A tryptophan lies among the valines and phenylalanines of a helical surface on NADH-dependent butanol dehydrogenase A, a bacterial protein. That surface and its neighbouring loops are the target site for a 71-residue minibinder. The structures and outcomes described here are computed predictions, and none has been verified by experiment.

Target sequence: MAHNNSCGVGRSQDWTSHDIEHELSALYDVAHGAGLAVTMPAVFKYVMKHNIMRFAQVAVRVWGCSMDFENPEITALEGINAFRNFLISIGMPSNFAELGAKEEDIPTLVQNLCYGNGRDGKIGGFVSLTKSDCEEIYKMMV

Starting binder: QKKSKKIIEAVEKLLEKFSKMGELFDDIDPKDAKDLVEYLIERLKKKGVFSAEEGRFYLKKLKEALQDILQ

Structure prediction before any mutation:
Amino acid sequence: MAHNNSCGVGRSQDWTSHDIEHELSALYDVAHGAGLAVTMPAVFKYVMKHNIMRFAQVAVRVWGCSMDFENPEITALEGINAFRNFLISIGMPSNFAELGAKEEDIPTLVQNLCYGNGRDGKIGGFVSLTKSDCEEIYKMMV
Amino acid sequence: QKKSKKIIEAVEKLLEKFSKMGELFDDIDPKDAKDLVEYLIERLKKKGVFSAEEGRFYLKKLKEALQDILQ
Repeated sequence: MAHNNSCGVGRSQDWTSHDIEHELSALYDVAHGAGLAVTMPAVFKYVMKHNIMRFAQVAVRVWGCSMDFENPEITALEGINAFRNFLISIGMPSNFAELGAKEEDIPTLVQNLCYGNGRDGKIGGFVSLTKSDCEEIYKMMV
Repeated sequence: QKKSKKIIEAVEKLLEKFSKMGELFDDIDPKDAKDLVEYLIERLKKKGVFSAEEGRFYLKKLKEALQDILQ
């Protein structure tokens, strides 16, 4: 697969949800939008630790959450959950089962994601995600 | 109808949320918003929720919103 996203990325967080989704589309023939509805909240939850305050700002400014100044990670997670709940409210899938994806296929998904198309076992730009990171992210979608 | 108005509002809200998130995250891919909206539209077409004319309207709204996001 001539995957153009991982080679051109110069910023953290970009394209990771898209790359992770592409393997679901490839294996299960799901629509990209259906897959993204499941992968985006999972990826956000996994990477929020790298920029708690930015995710907390999104939670406040986009999702109307109240800022917890003592524990901004609570606000950050609240915003991601609001995003996921919004997607569910408009009828998007929320987990592997709703995509027809299977937990037993995670090793295949991770292998294709992390080593397919000339990759060297990592994805993402500024914040690199290893094979183990990707495995955990897929497990969060089950 | 009433269902059509709710669907238009959902598409507009989805695109608005992605536009606002894109102002705060440098890495929001406009194609993600496009893919989500296209899936929503296709699913609703398969369920017979809207007419061909309504489908053209939603696609026009998507195209306009993507021009704003892709700036």

The binder's first helix runs past that tryptophan, the target's Trp63, and nearby Val58, Val62, Phe83 and Phe86. A loop leads into its second helix, which lies against target residues 31 to 37, Gly91 and Met92. Each variant is made from the template, the best design so far, and compared with it.

What happens to binding if we go with L24M + D27I + D35E + R43F? Nothing really; predicted binding is roughly unchanged. In the binder's loop, Ile27 meets the target's Arg54, Phe55 and Val58, where aspartate made little contact. But Met24 and Phe43 lose their predecessors' hydrogen bonds to the target's Arg54 and Gly91, and Glu35 leaves the target's Leu36. Gains and losses may cancel, and the template stays.

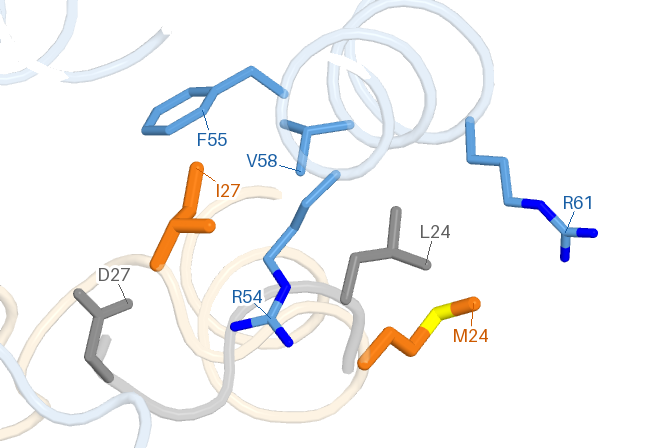
D27I and L24M near the target's Arg54, Phe55, Val58 and Arg61, with the old binder laid onto the new pose, old side chains gray, new ones orange and target residues blue. Here and below, any dashes link polar atoms that lie close in one sampled model; the text follows the consensus of the predictions, so the two can differ.

Which way does binding move for the F25T variant? Upward: it is predicted to improve. At the end of the first helix, threonine keeps the phenylalanine's contacts with the target's Arg54 and Val58 but gives up Phe55. Meanwhile the binder's Met21 reaches the target's Trp63, and its Leu40 reaches Met92. A smaller side chain may let the helices settle better. This becomes the template.

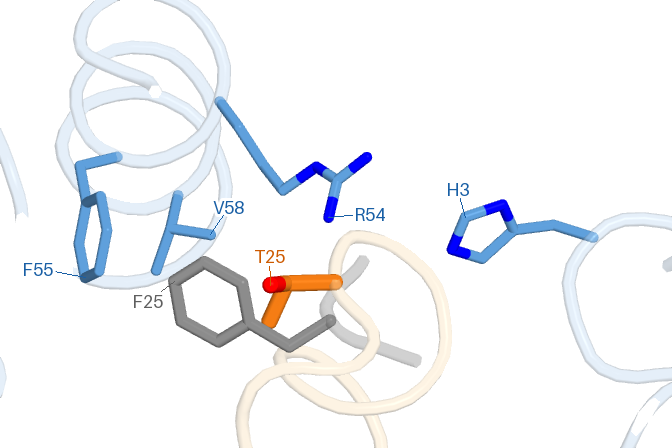
F25T beside the target's Arg54, Phe55 and Val58.

How would binding shift if the binder took on D29P? It would likely weaken sharply. The binder's Asp29 sits in the loop against the target's Asp14, and with proline the model finds no reliable placement for the binder. Proline restricts the backbone and lacks an amide hydrogen, which this loop may not accommodate.

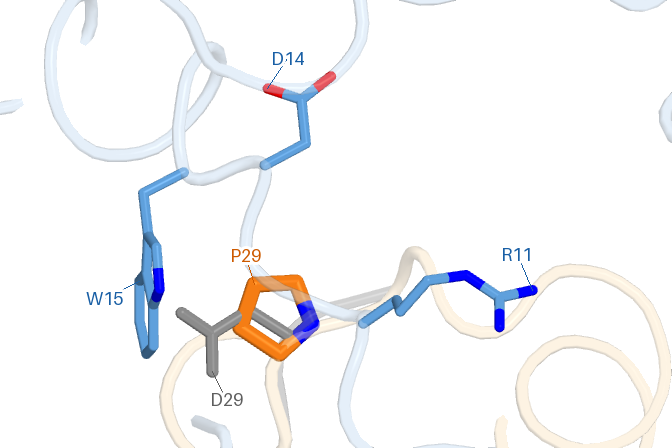
D29P near the target's Arg11, Asp14 and Trp15.

What should we expect from L14F + K17N + L24M + Y39S? Binding is likely impaired. The binder's Phe14 and Met24 both touch more of the target, but Asn17 loses the lysine's hydrogen bond to the backbone of target Val62. Ser39 hydrogen-bonds to the target's Gly33 and Ala34 backbone while giving up the tyrosine's broad cover from Ala31 to Met92. Either loss could matter, but their effects cannot be separated.

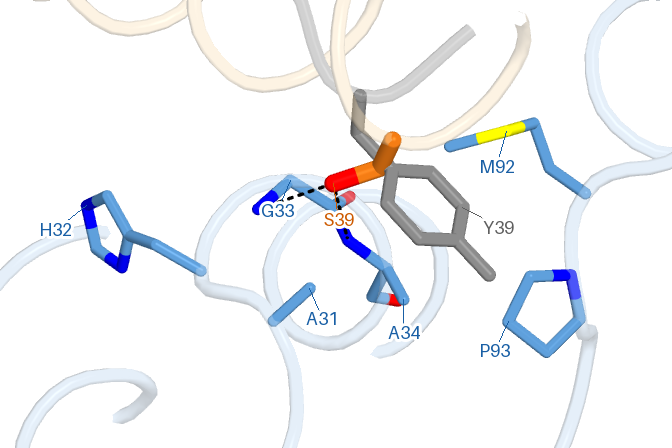
Y39S beside the target's Ala31, Gly33, Ala34 and Met92.

What happens if we go with L14D? Predicted binding gets much weaker, and the complex no longer has a dependable arrangement. The binder's Leu14 rests on the target's Phe86 and Ile90. Aspartate probably pays heavily for shedding water against these nonpolar side chains, which offer its charge no partner.

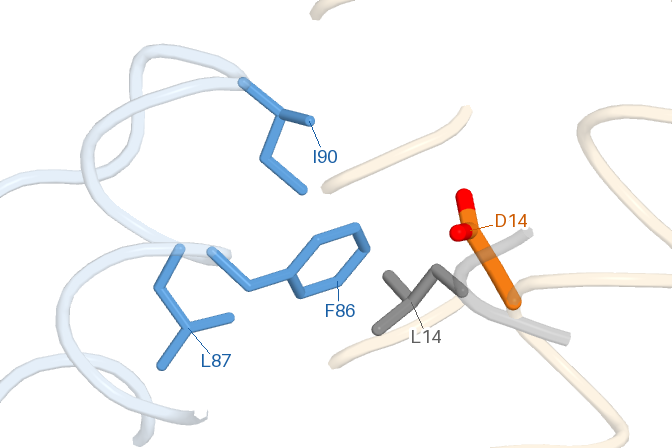
L14D facing the target's Phe86, Leu87 and Ile90.

In which direction does D35K + Y39F + L40V + Q71N take binding? Downward, by the model's estimate. On the second helix, Lys35 trades the target's His32 for its Leu36, while Phe39 and Val40 keep their predecessors' partners. Position 71, at the binder's tail, stays clear of the target. These small differences do not explain the decline.

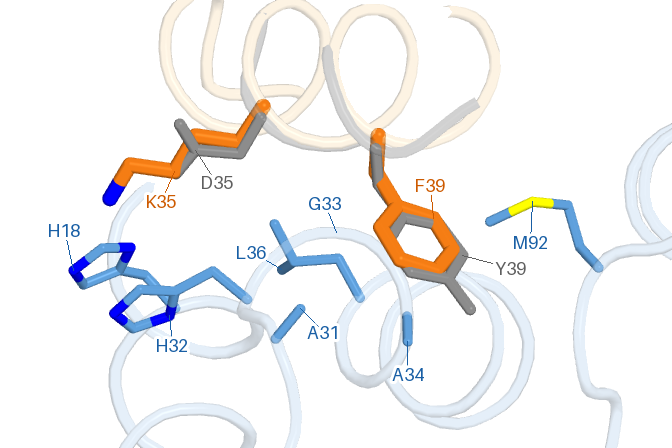
Y39F and D35K near the target's His32, Gly33, Leu36 and Met92.

How would binding respond to L40I? It would likely weaken. The binder's Leu40 touches the target's Met92, and isoleucine keeps that contact and adds Ile90. However, the first helix loses contacts, including those of Lys13 with target Phe86 and Lys20 with target Val62. Branching close to the backbone may disturb the fit, which would also be consistent with the earlier variant containing valine here.

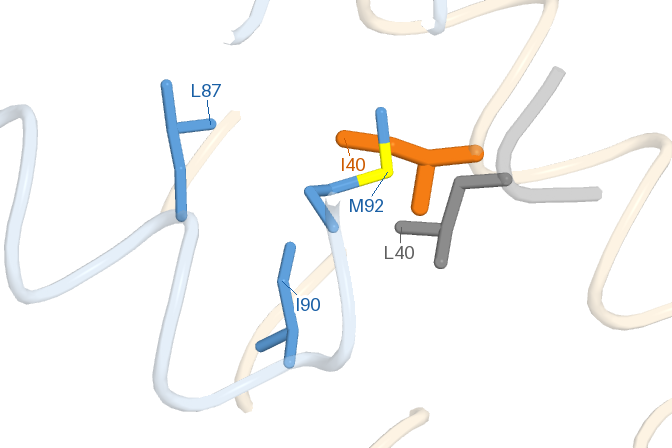
L40I beside the target's Leu87, Ile90 and Met92.

What is the outlook for F18Y + K20L + L24D + P30E? Binding is likely to be severely impaired, with no convincing bound structure. In the template, the binder's Phe18, Lys20 and Leu24 meet the target's Phe83, Val62 and Val58 respectively, while Pro30 has no lasting contact. A hydroxyl at 18 and a charge at 24 may both be unwelcome on this oily surface, though no change is tested alone.

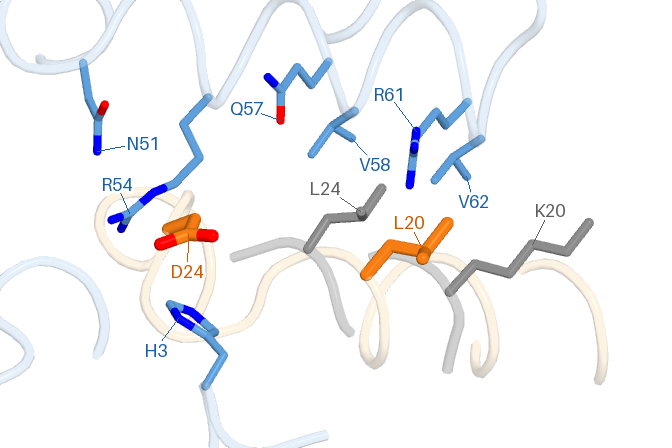
L24D and K20L near the target's Val58, Arg61 and Val62, with the variant laid onto the earlier design's pose.

What happens if we go with D29S? Predicted binding stays about the same, so the template is kept. Serine lets go of the target's Asp14, and the binder's Lys31 picks up Trp15. The aspartate side chain seems dispensable, which suggests that proline's problem here is its backbone geometry.

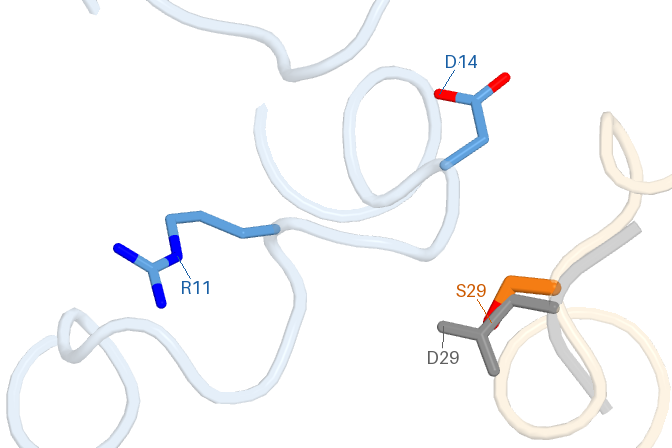
D29S near the target's Arg11 and Asp14.

Which way does binding go with L36K? Steeply downward in the prediction, and the binder cannot be placed with any certainty. Its Leu36 points from the second helix toward the target's Leu87 and Met92. Lysine would probably bury a positive charge among these hydrophobic residues.

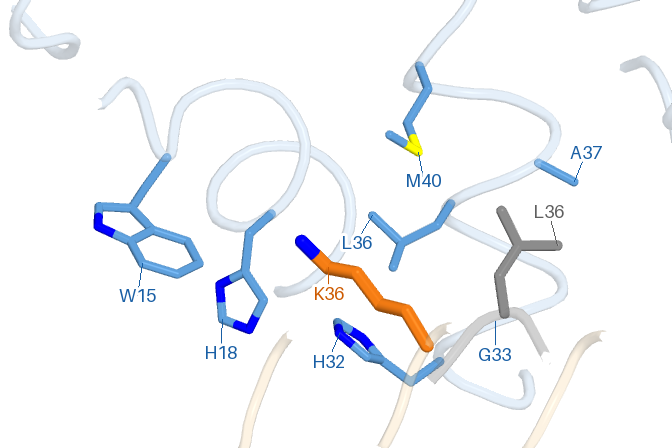
L36K near the target's Gly33, Leu36, Ala37 and Met40.

How would binding shift with L40A? It would probably weaken. Where the binder's leucine leans on the target's Met92, alanine only grazes Met92 and Ile90. A lone methyl group seems too short to fill the space.

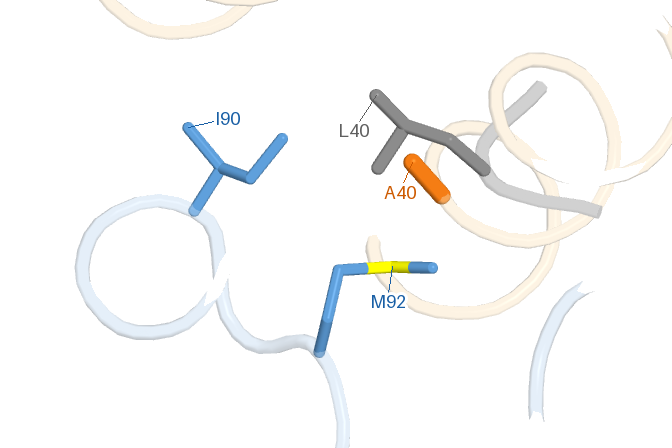
L40A opposite the target's Ile90 and Met92.

What can we expect of L24E? Binding is likely weaker than the template's. Glutamate forms a salt bridge with the target's Arg61 and a hydrogen bond to Gln57, but loses the leucine's contact with Val58. The binder's Leu40 also leaves target Met92. Polar pairings must compete with water, and these apparently do not repay the lost nonpolar contact.

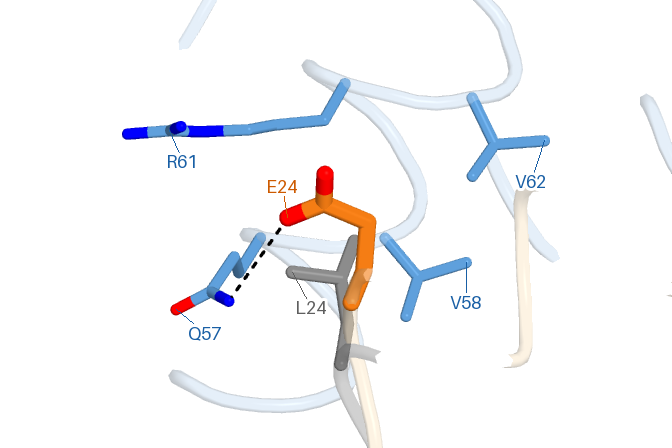
L24E among the target's Gln57, Val58 and Arg61.

What happens if we go with I69S? Essentially nothing changes in predicted binding. This position lies on the binder's third helix, and neither isoleucine nor serine keeps any contact with the target. The template stays.

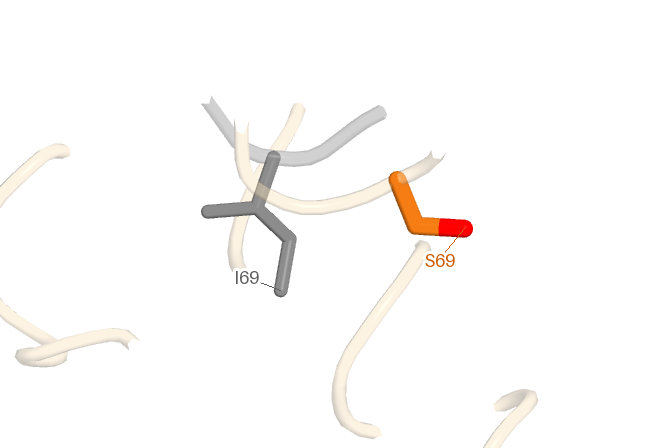
I69S, with no target residue close enough to be drawn.

Where does F18A + K20Y + E23L + L36F send binding? Far downward, according to the model, which settles on no trustworthy complex. Alanine removes the binder's ring that meets target Phe83, and phenylalanine adds bulk where the binder's Leu36 meets target Leu87 and Met92. Tyr20 replaces a lysine touching target Val62, while position 23 had no regular partner. A cavity, crowding or both could be responsible.

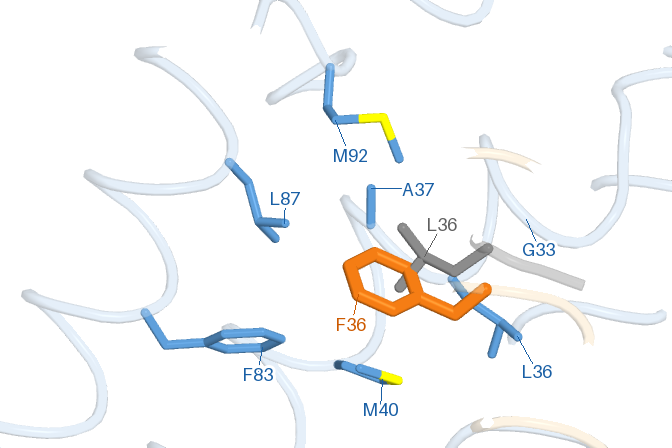
L36F among the target's Ala37, Met40, Phe83, Leu87 and Met92.

How would binding shift if the binder took on K17Q? It would likely weaken. The binder's Lys17 lies along the target's Val62 and Trp63 and hydrogen-bonds to the Val62 backbone. Glutamine bonds to Trp63 instead and touches Phe83, while the binder's Met21 loses both Val62 and Trp63. The binder's Lys13 takes over the backbone bond, apparently without making up the loss.

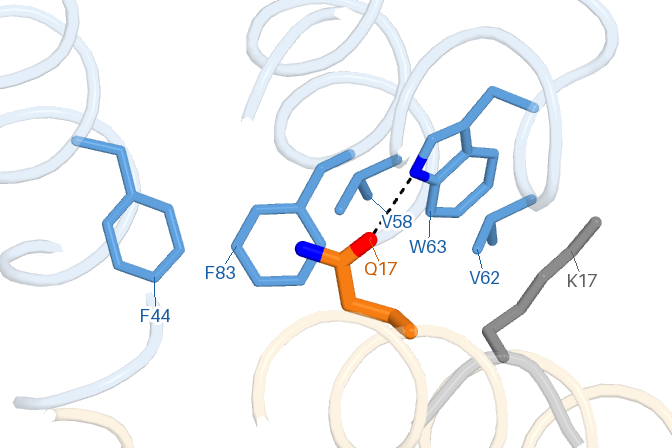
K17Q beside the target's Val62, Trp63 and Phe83.

What is the expected result of K17H? Binding is likely impaired. Histidine also bonds to the target's Trp63 and touches Phe83, the binder shifts, and its Met21 again loses Val62 and Trp63. Together with the asparagine and glutamine variants, this suggests that lysine's long chain and charged tip suit the position better than a shorter polar group.

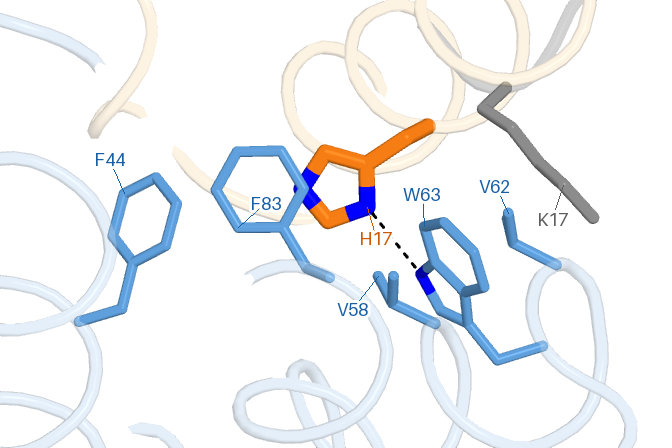
K17H beside the target's Val62, Trp63 and Phe83.

What happens if we go with L40Y? Predicted binding improves, and this becomes the template. Tyrosine adds the target's Ile90 to leucine's contact with Met92, and the binder's Phe18 regains target Met40. Isoleucine reaches Ile90 and Met92 too, so those partners alone do not explain the gain. A broad ring, without branching next to the backbone, may cover this patch more comfortably.

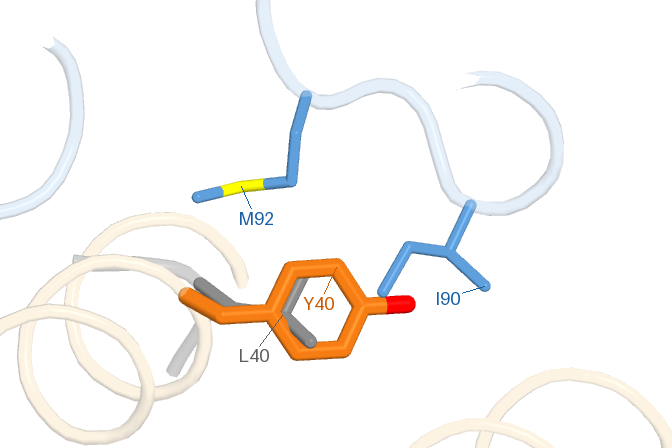
L40Y against the target's Ile90 and Met92.

Which way does binding move with K13I + D26G + D27M + L36V? Upward in the prediction, making this the new template. In the binder's loop, Gly26 gives up a salt bridge with the target's Arg11 and forms a backbone-to-backbone hydrogen bond with Asp14. Met27 trades the aspartate's contact with target Phe55 for Asp14 and the hydrophobic Phe44, Val47 and Phe126.

On the binder's helices, Ile13 keeps the contact with target Phe86, and the smaller Val36 meets the target's Gly33 and Leu36 while leaving Ala37, Leu87 and Met92. A flexible glycine may help methionine reach its nonpolar partners, but the gain belongs to the changes as a set.

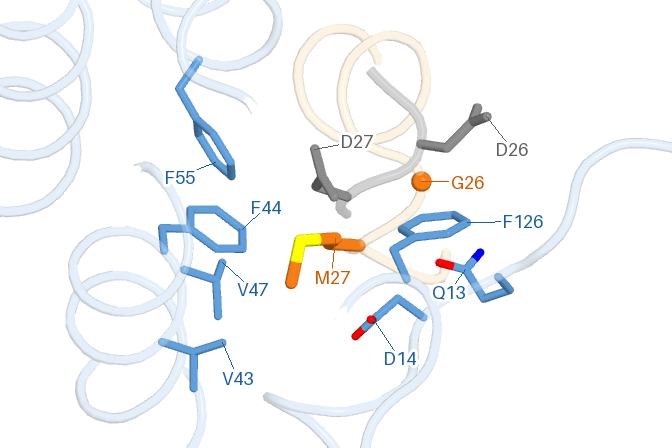
D27M and D26G near the target's Asp14, Phe44, Val47 and Phe126.

How would binding respond to I28T + D32N + D35E + V36H? It would likely weaken drastically, with no credible docking left. In the template, the binder's Ile28 lies against the target's Met40 and Phe44, Asp32 hydrogen-bonds to His18 and His32, and Asp35 touches His32. Threonine at 28 and histidine at 36 bring polarity to nonpolar contacts, and asparagine removes the charge beside the target's histidines. Any of these could contribute, and the template stands.

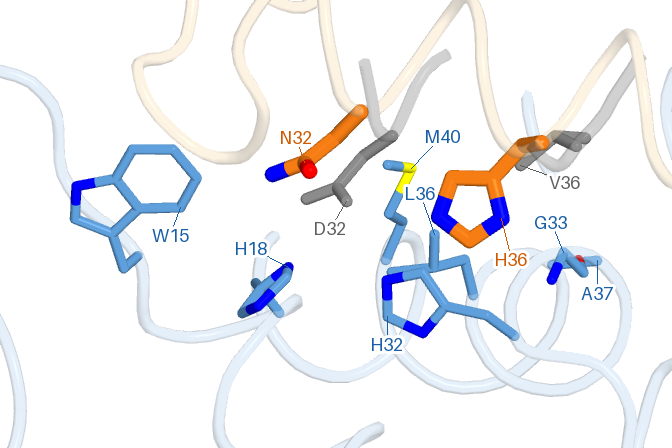
D32N and V36H near the target's His18, His32, Gly33 and Leu36, with the variant laid onto the earlier design's pose.

The best design is therefore K13I + F25T + D26G + D27M + L36V + L40Y. It is predicted to bind far better than the starting binder, and its interface is modelled with confidence.

Final binder: QKKSKKIIEAVEILLEKFSKMGELTGMIDPKDAKDVVEYYIERLKKKGVFSAEEGRFYLKKLKEALQDILQ

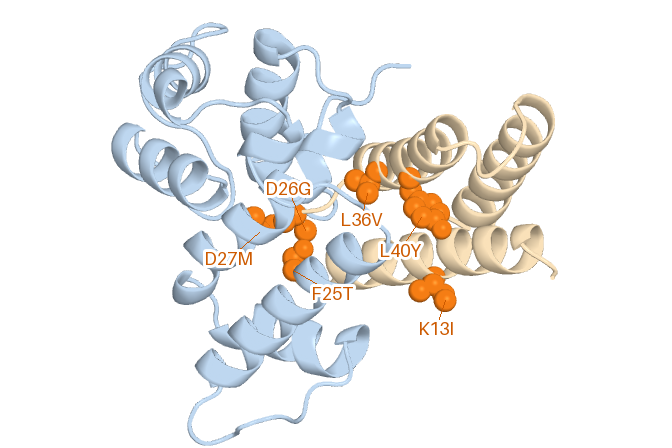
The final complex, with the target pale blue, the binder pale orange and the side chains that differ from the start as orange spheres.

The predictions favor a binder that meets this target with well-fitted hydrophobic side chains and selected hydrogen bonds. On its first helix, that means Leu14 against the target's Phe86 and Ile90, Phe18 and Met21 around Phe83, and Leu24 on Val58. Lysine is preferred at 17, bonding to the target's Val62 backbone beside Trp63, and threonine does better than phenylalanine at 25.

In the binder's loop, the favored design has Gly26 followed by nonpolar Met27 and Ile28, both reaching the target's Phe44. On the second helix, the predictions favor a modest aliphatic side chain at 36 and tyrosine at 40. The binder's Asp32, Tyr39 and Arg43 complete the interface at the target's histidines, Ala31 to Ala34, and Gly91, though none is tested alone.

The predictions argue against a charge at binder positions 14 and 36, an acid at 24, proline at 29, and alanine or isoleucine at 40, while serine is tolerated at 29 and 69. On this surface, a new hydrogen bond or salt bridge is not expected to be worth displacing a good nonpolar contact.